An arginine on a helix, flanked by tyrosine, valine and alanine, marks this site on 1-acyl-sn-glycerol-3-phosphate acyltransferase from Acidobacteriota. The binder facing it is a nanobody of 122 residues. Every structure and binding outcome here is computed rather than measured.

The target sequence: MVNLLAPPASISSTFARSGLSQAKEYQPVPPAFHQPRGWAWRALGRRYLELAGWRIEGAFPADPKYVLIVAPHTSNWDFVVGVAVAFAVELRASWLGKHSLFRAPFGSFLRWLGGIPVDRSASHGVVGACVHAFESAPALMLALAPEGTRKGASQWKSGFYRIAVAARVPILPVGFDYREHVIRLMPLFHPSGDLDRDLPLIQALYEHVHGLRERPAAS

The starting nanobody: QVQLVESGGGLVQPGGSLRLSCAASGFTISDYMMTWVRQAPGKGPEWIADILPTGIIIRDDSTKGRFTISRDNAKNTLYLQMTSLKPEDTALYYCTAFYIGRGYYYTLLDYRGPGTQVTVSS

Structure prediction before any mutation:
Amino acid sequence: MVNLLAPPASISSTFARSGLSQAKEYQPVPPAFHQPRGWAWRALGRRYLELAGWRIEGAFPADPKYVLIVAPHTSNWDFVVGVAVAFAVELRASWLGKHSLFRAPFGSFLRWLGGIPVDRSASHGVVGACVHAFESAPALMLALAPEGTRKGASQWKSGFYRIAVAARVPILPVGFDYREHVIRLMPLFHPSGDLDRDLPLIQALYEHVHGLRERPAAS
Amino acid sequence: QVQLVESGGGLVQPGGSLRLSCAASGFTISDYMMTWVRQAPGKGPEWIADILPTGIIIRDDSTKGRFTISRDNAKNTLYLQMTSLKPEDTALYYCTAFYIGRGYYYTLLDYRGPGTQVTVSS
């Protein structure tokens, strides 16, 4: 009790955040990526982010087409946080799934969550399917994970970059900072076409974001 | 009448070199994303490199420095120069083509060749 009510600065900080949790804490997404799902789902997403202490820094670009990458290390909470963000700001982000998952009664639900069915047996592969999706839509935010296991070690794969270059779209780097509880939307990265030069630059953006652990808990 | 035909595979000793060719007929490769892929027995397909219509080359990290993709638009042929070959490079190598241009295709067309076997063994 006393430690929560003692310093006016602590109370002021808590009150300011609480007083801004309604409309001003969540900037609207660009119209091209707005997907209203009803007030109940929006409230659920916002309630989760507020109770778990997550906040969003940055804004979704107005650009109509880009690849979105999320690069915290492995955590099942990344998916939950991502869905909560999509509900909270009414975001239409897309992801790829095997077309067989979109059969039977769950197909409409998966599409409602932004799922795009892909026939991975097609000769143009995953990269071709993604390029086709970008060409087929006036706007598309395609979420991809850049990390995976290769030769027994965790490292960044090239799939997201191949897609971005082939579709001629920029990359939106997104960081989940679990120390600060911040979803950081970074500036768009425009690929040069040279993976050897661009990949370290993209990875360095995540080192800088994670360096925000320098925020002093100093009183 | 569209066809991709790979050639240049064969048996080679470790450390050796091979140059694979992918000859295209019935379409112009300079309008397509051309790709080399390999598939070892019992494994899934493994992407090696792309060359886009713009000439931009994107290549996989594991073969970087040993494998070089190129094309000759006048001969309508895609190449893969392989050096410092290892037994792990043993696979069926094939090329694919995917259209990226702004032109309209009422039927989406993409192509794959039958492949050429590369075997690296002493």

Residues are numbered sequentially along each chain, without an antibody numbering scheme, making that target arginine Arg162. All mutations are in the binder, and each mutant is compared with the template, the best design so far.

## Arg102 to Lys

Q: Arg102 in CDR3 has no lasting contact with the target. What does changing it to Lys do to binding?

A: Nothing notable; predicted binding holds steady. Lys102 finds no regular partner either, and the swap preserves the positive charge. The template keeps Arg.

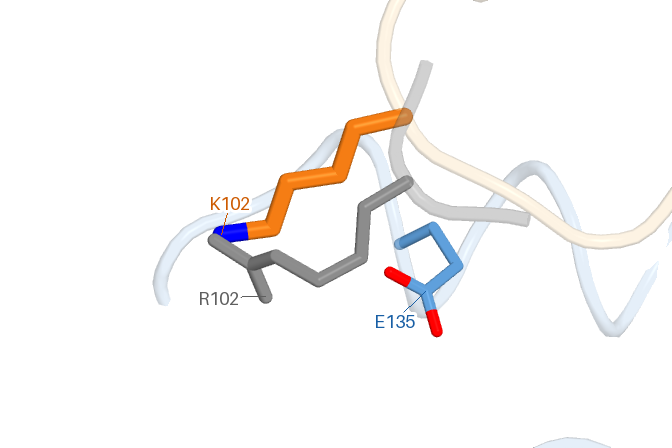
Arg102 to Lys near target Glu135, with the old side chain gray, the new one orange and target residues blue. These views use one predicted model apiece and draw its polar contacts as dashes; a bond that most other predictions lack is treated as absent in the text.

## Asp50 to Ser

Q: Asp50 in CDR2 forms a salt bridge with target Arg162. Would Ser be a gain or a loss?

A: A predicted loss, and the mutant has no reliable placement on the target. Serine is short and neutral, so the missing charge pair is the likely cause. Asp50 stays.

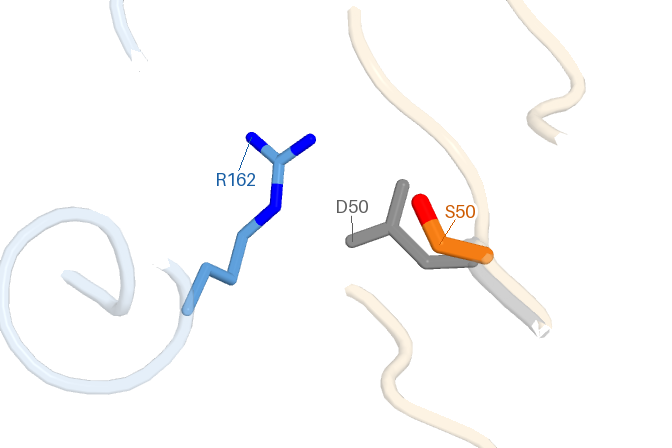
Asp50 to Ser beside target Arg162, overlaid on the template's pose.

## Thr107 to Pro

Q: Thr107 in CDR3 makes no consistent target contact. With Pro there, does the binder become less sticky?

A: No, it is predicted to become stickier, and this mutant becomes the template. Pro107 also lacks a steady partner, so contacts don't explain the gain. Proline restricts the backbone and may hold the loop in a useful shape.

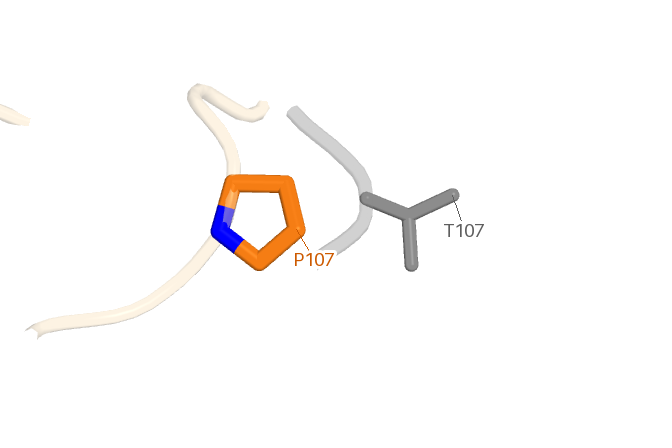
Thr107 to Pro, with no target residue near enough to draw.

## Leu52 to Asn

Q: Leu52 in CDR2 rests against target Val165. Does the Asn mutant outperform the template?

A: No, it underperforms badly in the prediction, with no convincing bound arrangement. Asparagine is close to leucine in size, but its polar amide is probably a poor match for valine's greasy surface.

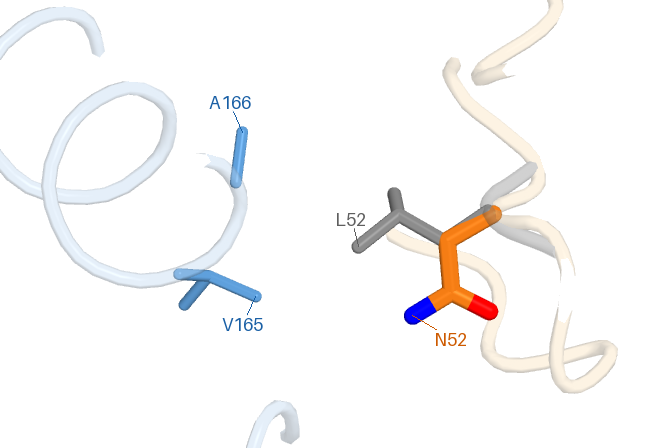
Leu52 to Asn by target Val165 and Ala166, overlaid on the template's pose.

## Thr54 to Tyr, Thr96 to Pro

Q: Thr54 in CDR2 grazes target Arg168, and Thr96 in CDR3 grazes target Ser123. Suppose they became Tyr and Pro, respectively. Would this be a poorer binder?

A: Yes, a poorer one is predicted, and its position on the target is uncertain. Tyrosine may crowd the edge of the site, or proline may distort the strand entering CDR3. The two effects cannot be separated.

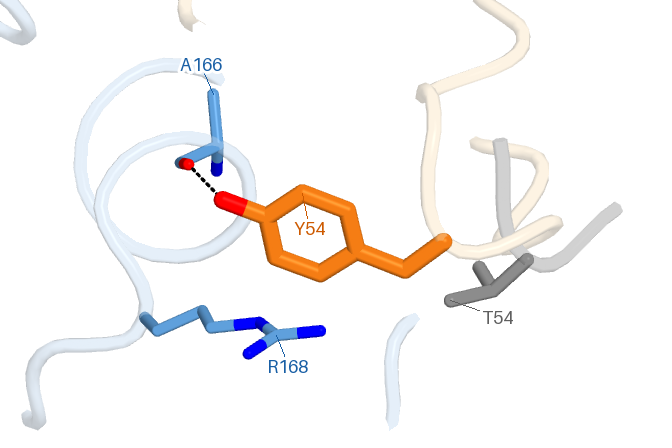
Thr54 to Tyr with target Ala166 and Arg168.

## Arg102 to Ala, Tyr111 to Thr

Q: Neither Arg102 nor Tyr111, both in CDR3, touches the target consistently. What should we expect from Arg102 to Ala together with Tyr111 to Thr?

A: Much weaker predicted binding, with no dependable complex. Lost contacts don't account for it. Tyr111 might support the base of the loop, but neither mutation is tested alone.

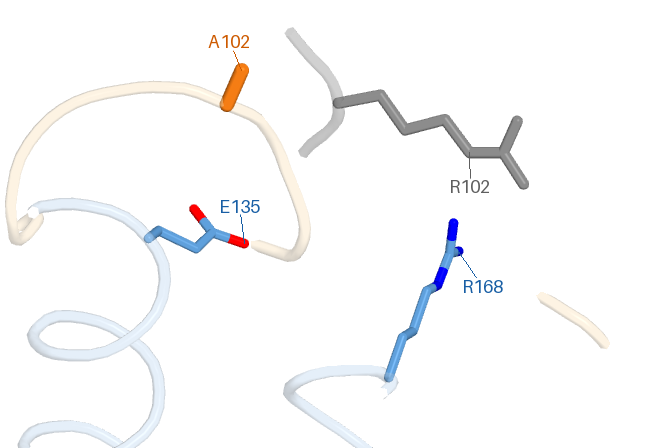
Arg102 to Ala near target Glu135 and Arg168, overlaid on the template's pose.

## Ala97 to Glu

Q: Ala97, near the start of CDR3, has no regular target partner. What does Glu there do to binding?

A: It sharply weakens computed binding, and no clear docking emerges. A larger, charged side chain may not fit at the loop's base, and could displace neighboring Phe98, which does contact the target.

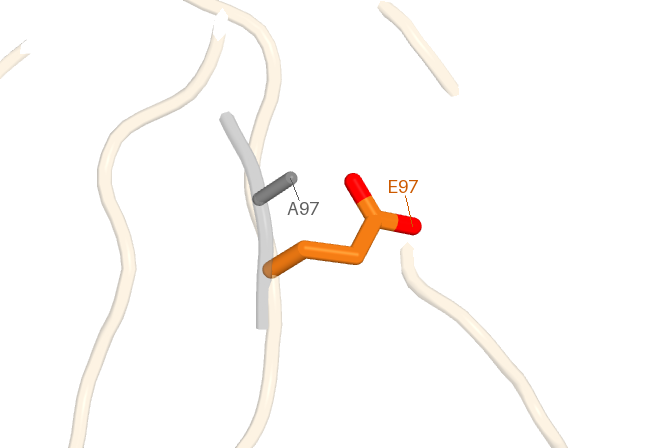
Ala97 to Glu, with no target residue within drawing range.

## Ile58 to Leu

Q: Ile58 in CDR2 nestles against target Tyr161, Arg162, Val165 and Leu195. Would Leu be a gain or a loss?

A: A predicted gain, and Leu58 joins Pro107 in the template. It still meets target Tyr161, Arg162 and Val165, though no longer Leu195. Leucine is equally large but branches farther from the backbone, so its shape may simply suit this patch better.

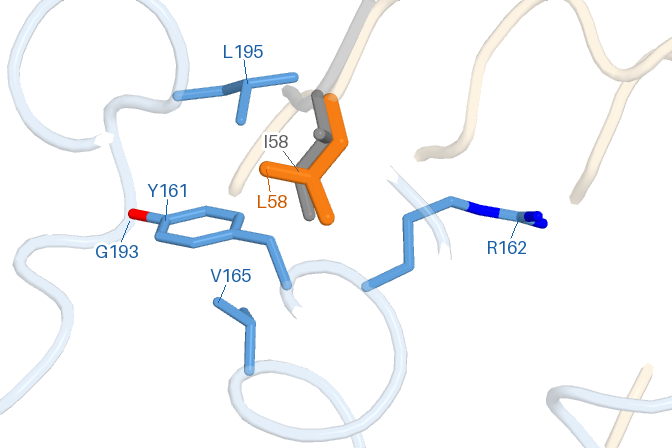
Ile58 to Leu among target Tyr161, Arg162, Val165, Gly193 and Leu195.

## Thr54 to Asn, Leu58 to Gln

Q: Binder Thr54 now has no steady partner, while Leu58 lies against target Tyr161, Arg162 and Val165. With Thr54 to Asn and Leu58 to Gln, does the binder become less sticky?

A: Yes, far less sticky in the prediction, which offers no trustworthy placement. Putting polar glutamine on a largely hydrophobic patch is a plausible cause, although Asn54 may contribute.

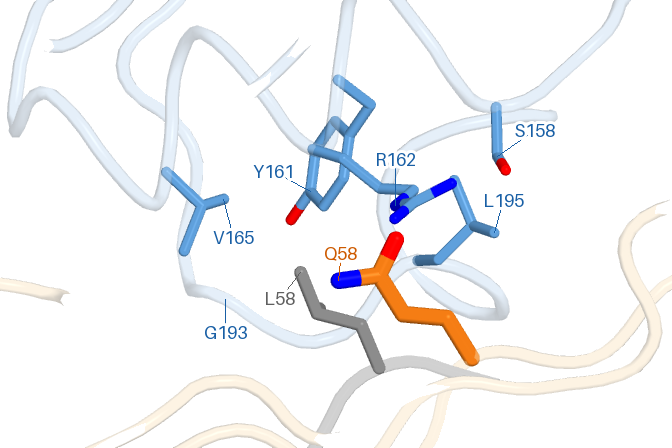
Leu58 to Gln amid target residues including Tyr161, Arg162 and Val165.

## Ile56 to Met

Q: Ile56 in CDR2 sits against target Val165 and Gly193. Does the Met mutant outperform the template?

A: No, its computed binding falls far short, and its bound position is unresolved. Methionine is hydrophobic too, which suggests that this spot needs the compact, branched shape of isoleucine as well.

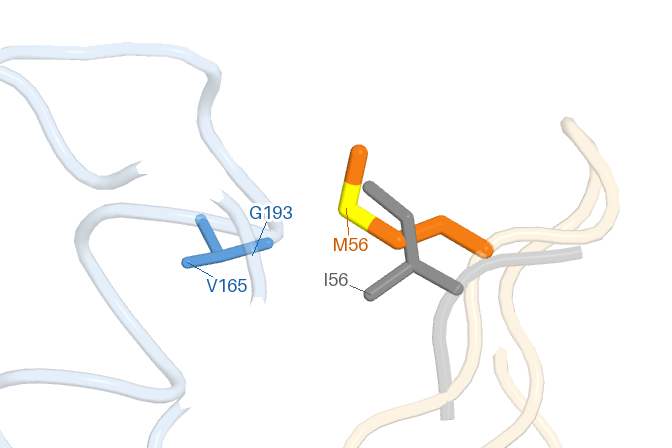
Ile56 to Met beside target Val165 and Gly193.

## Arg59 to Gln, Asp110 to Asn

Q: Arg59 in CDR2 forms a salt bridge with target Asp196. Asp110 in CDR3 rests on and hydrogen bonds to target Ser123 and His124, including the histidine's backbone. Suppose Arg59 became Gln and Asp110 became Asn. Would this be a poorer binder?

A: Yes, a far poorer one is predicted, with no credible docking. Glutamine cannot form the salt bridge, and asparagine replaces a hydrogen bond acceptor with a donor. Either change, or both, could be responsible.

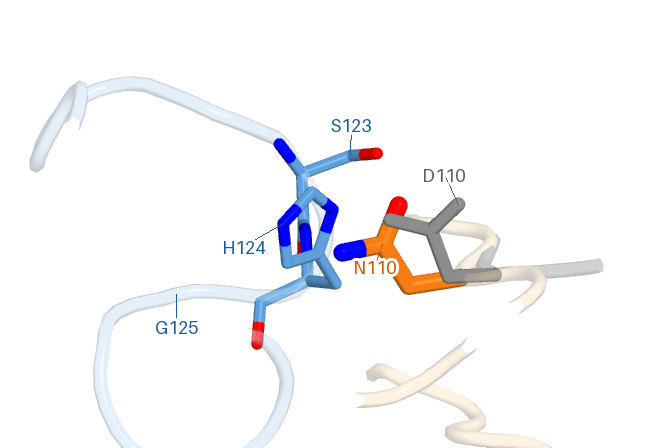
Asp110 to Asn by target Ser123, His124 and Gly125, overlaid on the template's pose.

## Ile57 to Lys

Q: Ile57 in CDR2 only brushes target Gly193. What would you expect Lys to do to binding, if anything?

A: Weaken it greatly, according to the prediction. Lys57 still brushes Gly193, but binder Lys64 loses its salt bridge to target Asp196, and binder Phe98 comes away from target His124. The mutation may shift how the whole nanobody sits.

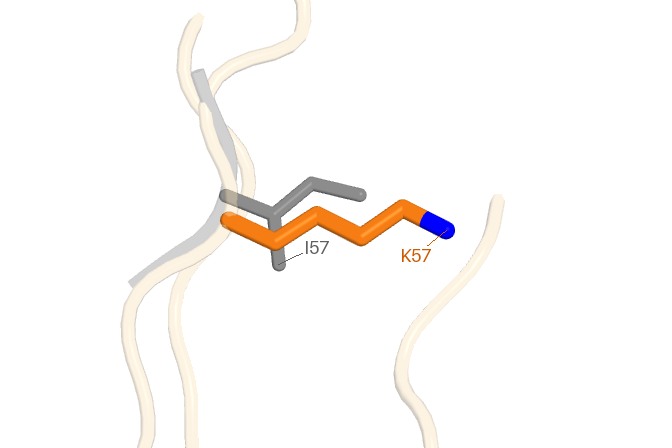
Ile57 to Lys, with no target residue close enough to show.

## Leu52 to Val, Gly101 to Arg

Q: Binder Leu52 leans on target Val165, and Gly101 in CDR3 skims target Glu135. What do Leu52 to Val and Gly101 to Arg together do to binding?

A: They weaken predicted binding severely, leaving no well-defined complex. Valine may be too short to reach its partner. Arginine, despite the nearby negative charge, may not fit where the loop has a glycine. Neither explanation is tested separately.

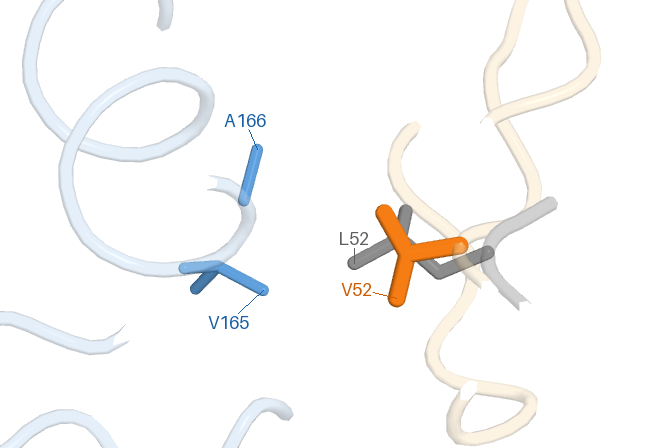
Leu52 to Val next to target Val165 and Ala166.

## Gly103 to His

Q: Gly103 in CDR3 makes glancing contact with target Glu135. Would His be a gain or a loss?

A: Neither one, as modelled. His103 just reaches target His132 and Glu135, probably too lightly to matter. The template keeps Gly.

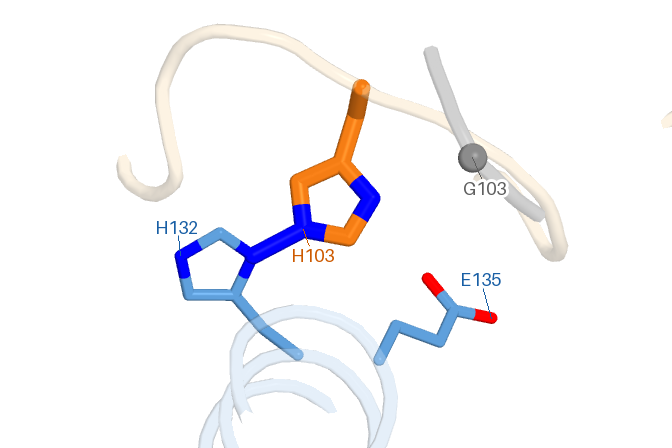
Gly103 to His near target His132 and Glu135, shown in the mutant's pose.

## Met33 to Lys, Arg102 to Asp

Q: Met33 in CDR1 rests on target Ala166, and binder Arg102 now lies near the similarly charged target Arg168. With Met33 to Lys and Arg102 to Asp, does the binder become less sticky?

A: Yes, it is predicted to be much less sticky, and it cannot be placed reliably. Aspartate might be expected to ease the repulsion, so suspicion falls on pressing a charged lysine against alanine. Still, the pair cannot tell us which mutation is at fault.

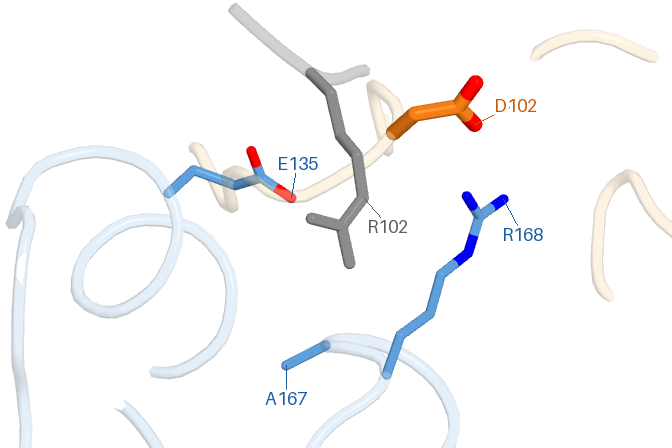
Arg102 to Asp near target Glu135, Ala167 and Arg168, overlaid on the template's pose.

## Phe98 to Leu, Tyr104 to Ser

Q: In CDR3, Phe98 lies against target His124, Gly128, Val131 and His132, while Tyr104 has no persistent contact. Does a mutant with Phe98 to Leu and Tyr104 to Ser outperform the template?

A: Yes, it outperforms in predicted binding, and both mutations are kept. Leu98 touches just target Gly128 and Val131, and Ser104 has no regular partner. Leucine may fit the helix more comfortably, or serine may benefit the loop, so the credit belongs to the pair.

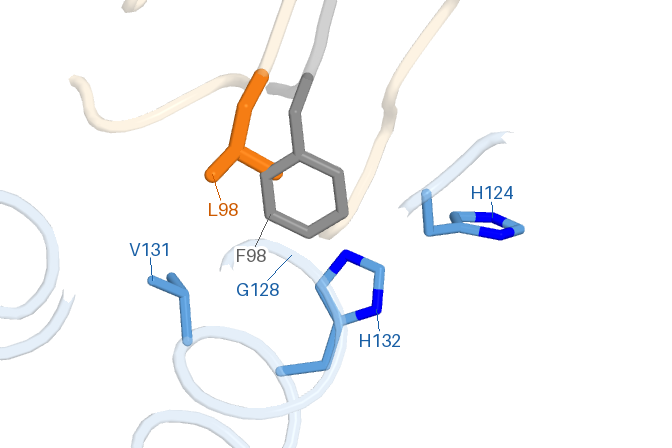
Phe98 to Leu with target His124, Gly128, Val131 and His132.

## What this target wants

The best design overall carries Ile58 to Leu, Phe98 to Leu, Tyr104 to Ser and Thr107 to Pro. Its predicted binding is far better than that of the starting nanobody, with moderate confidence in the modelled interface.

Its sequence: QVQLVESGGGLVQPGGSLRLSCAASGFTISDYMMTWVRQAPGKGPEWIADILPTGIILRDDSTKGRFTISRDNAKNTLYLQMTSLKPEDTALYYCTALYIGRGSYYPLLDYRGPGTQVTVSS

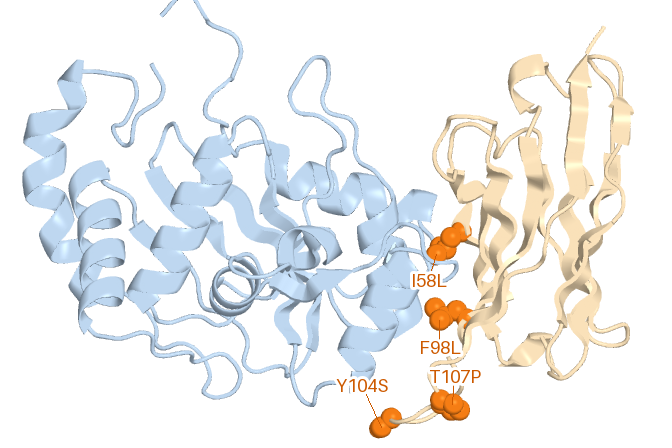
The whole final complex, with the target pale blue, the binder pale orange and side chains that differ from the start as orange spheres.

The predictions favor a closely fitted hydrophobic surface against the target helix bearing Tyr161, Arg162, Val165 and Ala166. Binder Met33, Trp47, Leu52, Leu58 and Ile100 supply it, with Ile56 alongside at target Gly193. Shape appears to count, since Leu beats Ile at 58 and Ile beats Met at 56. On a second helix, target Gly128 and Val131 accommodate binder Leu98.

Around this surface, the predictions favor complementary polar groups: binder Asp50 for target Arg162, binder Arg59 and Lys64 for target Asp196, and binder Asp110 beside target His124. Of these, only Asp50 is tested alone. In CDR3, Pro107 helps without steady contact, while Lys102 and His103 are tolerated.

The predictions argue against putting polar side chains on the hydrophobic patch, removing salt bridges, or introducing Lys at binder position 57 or Glu at 97, where a residue with little or no target contact can still matter greatly.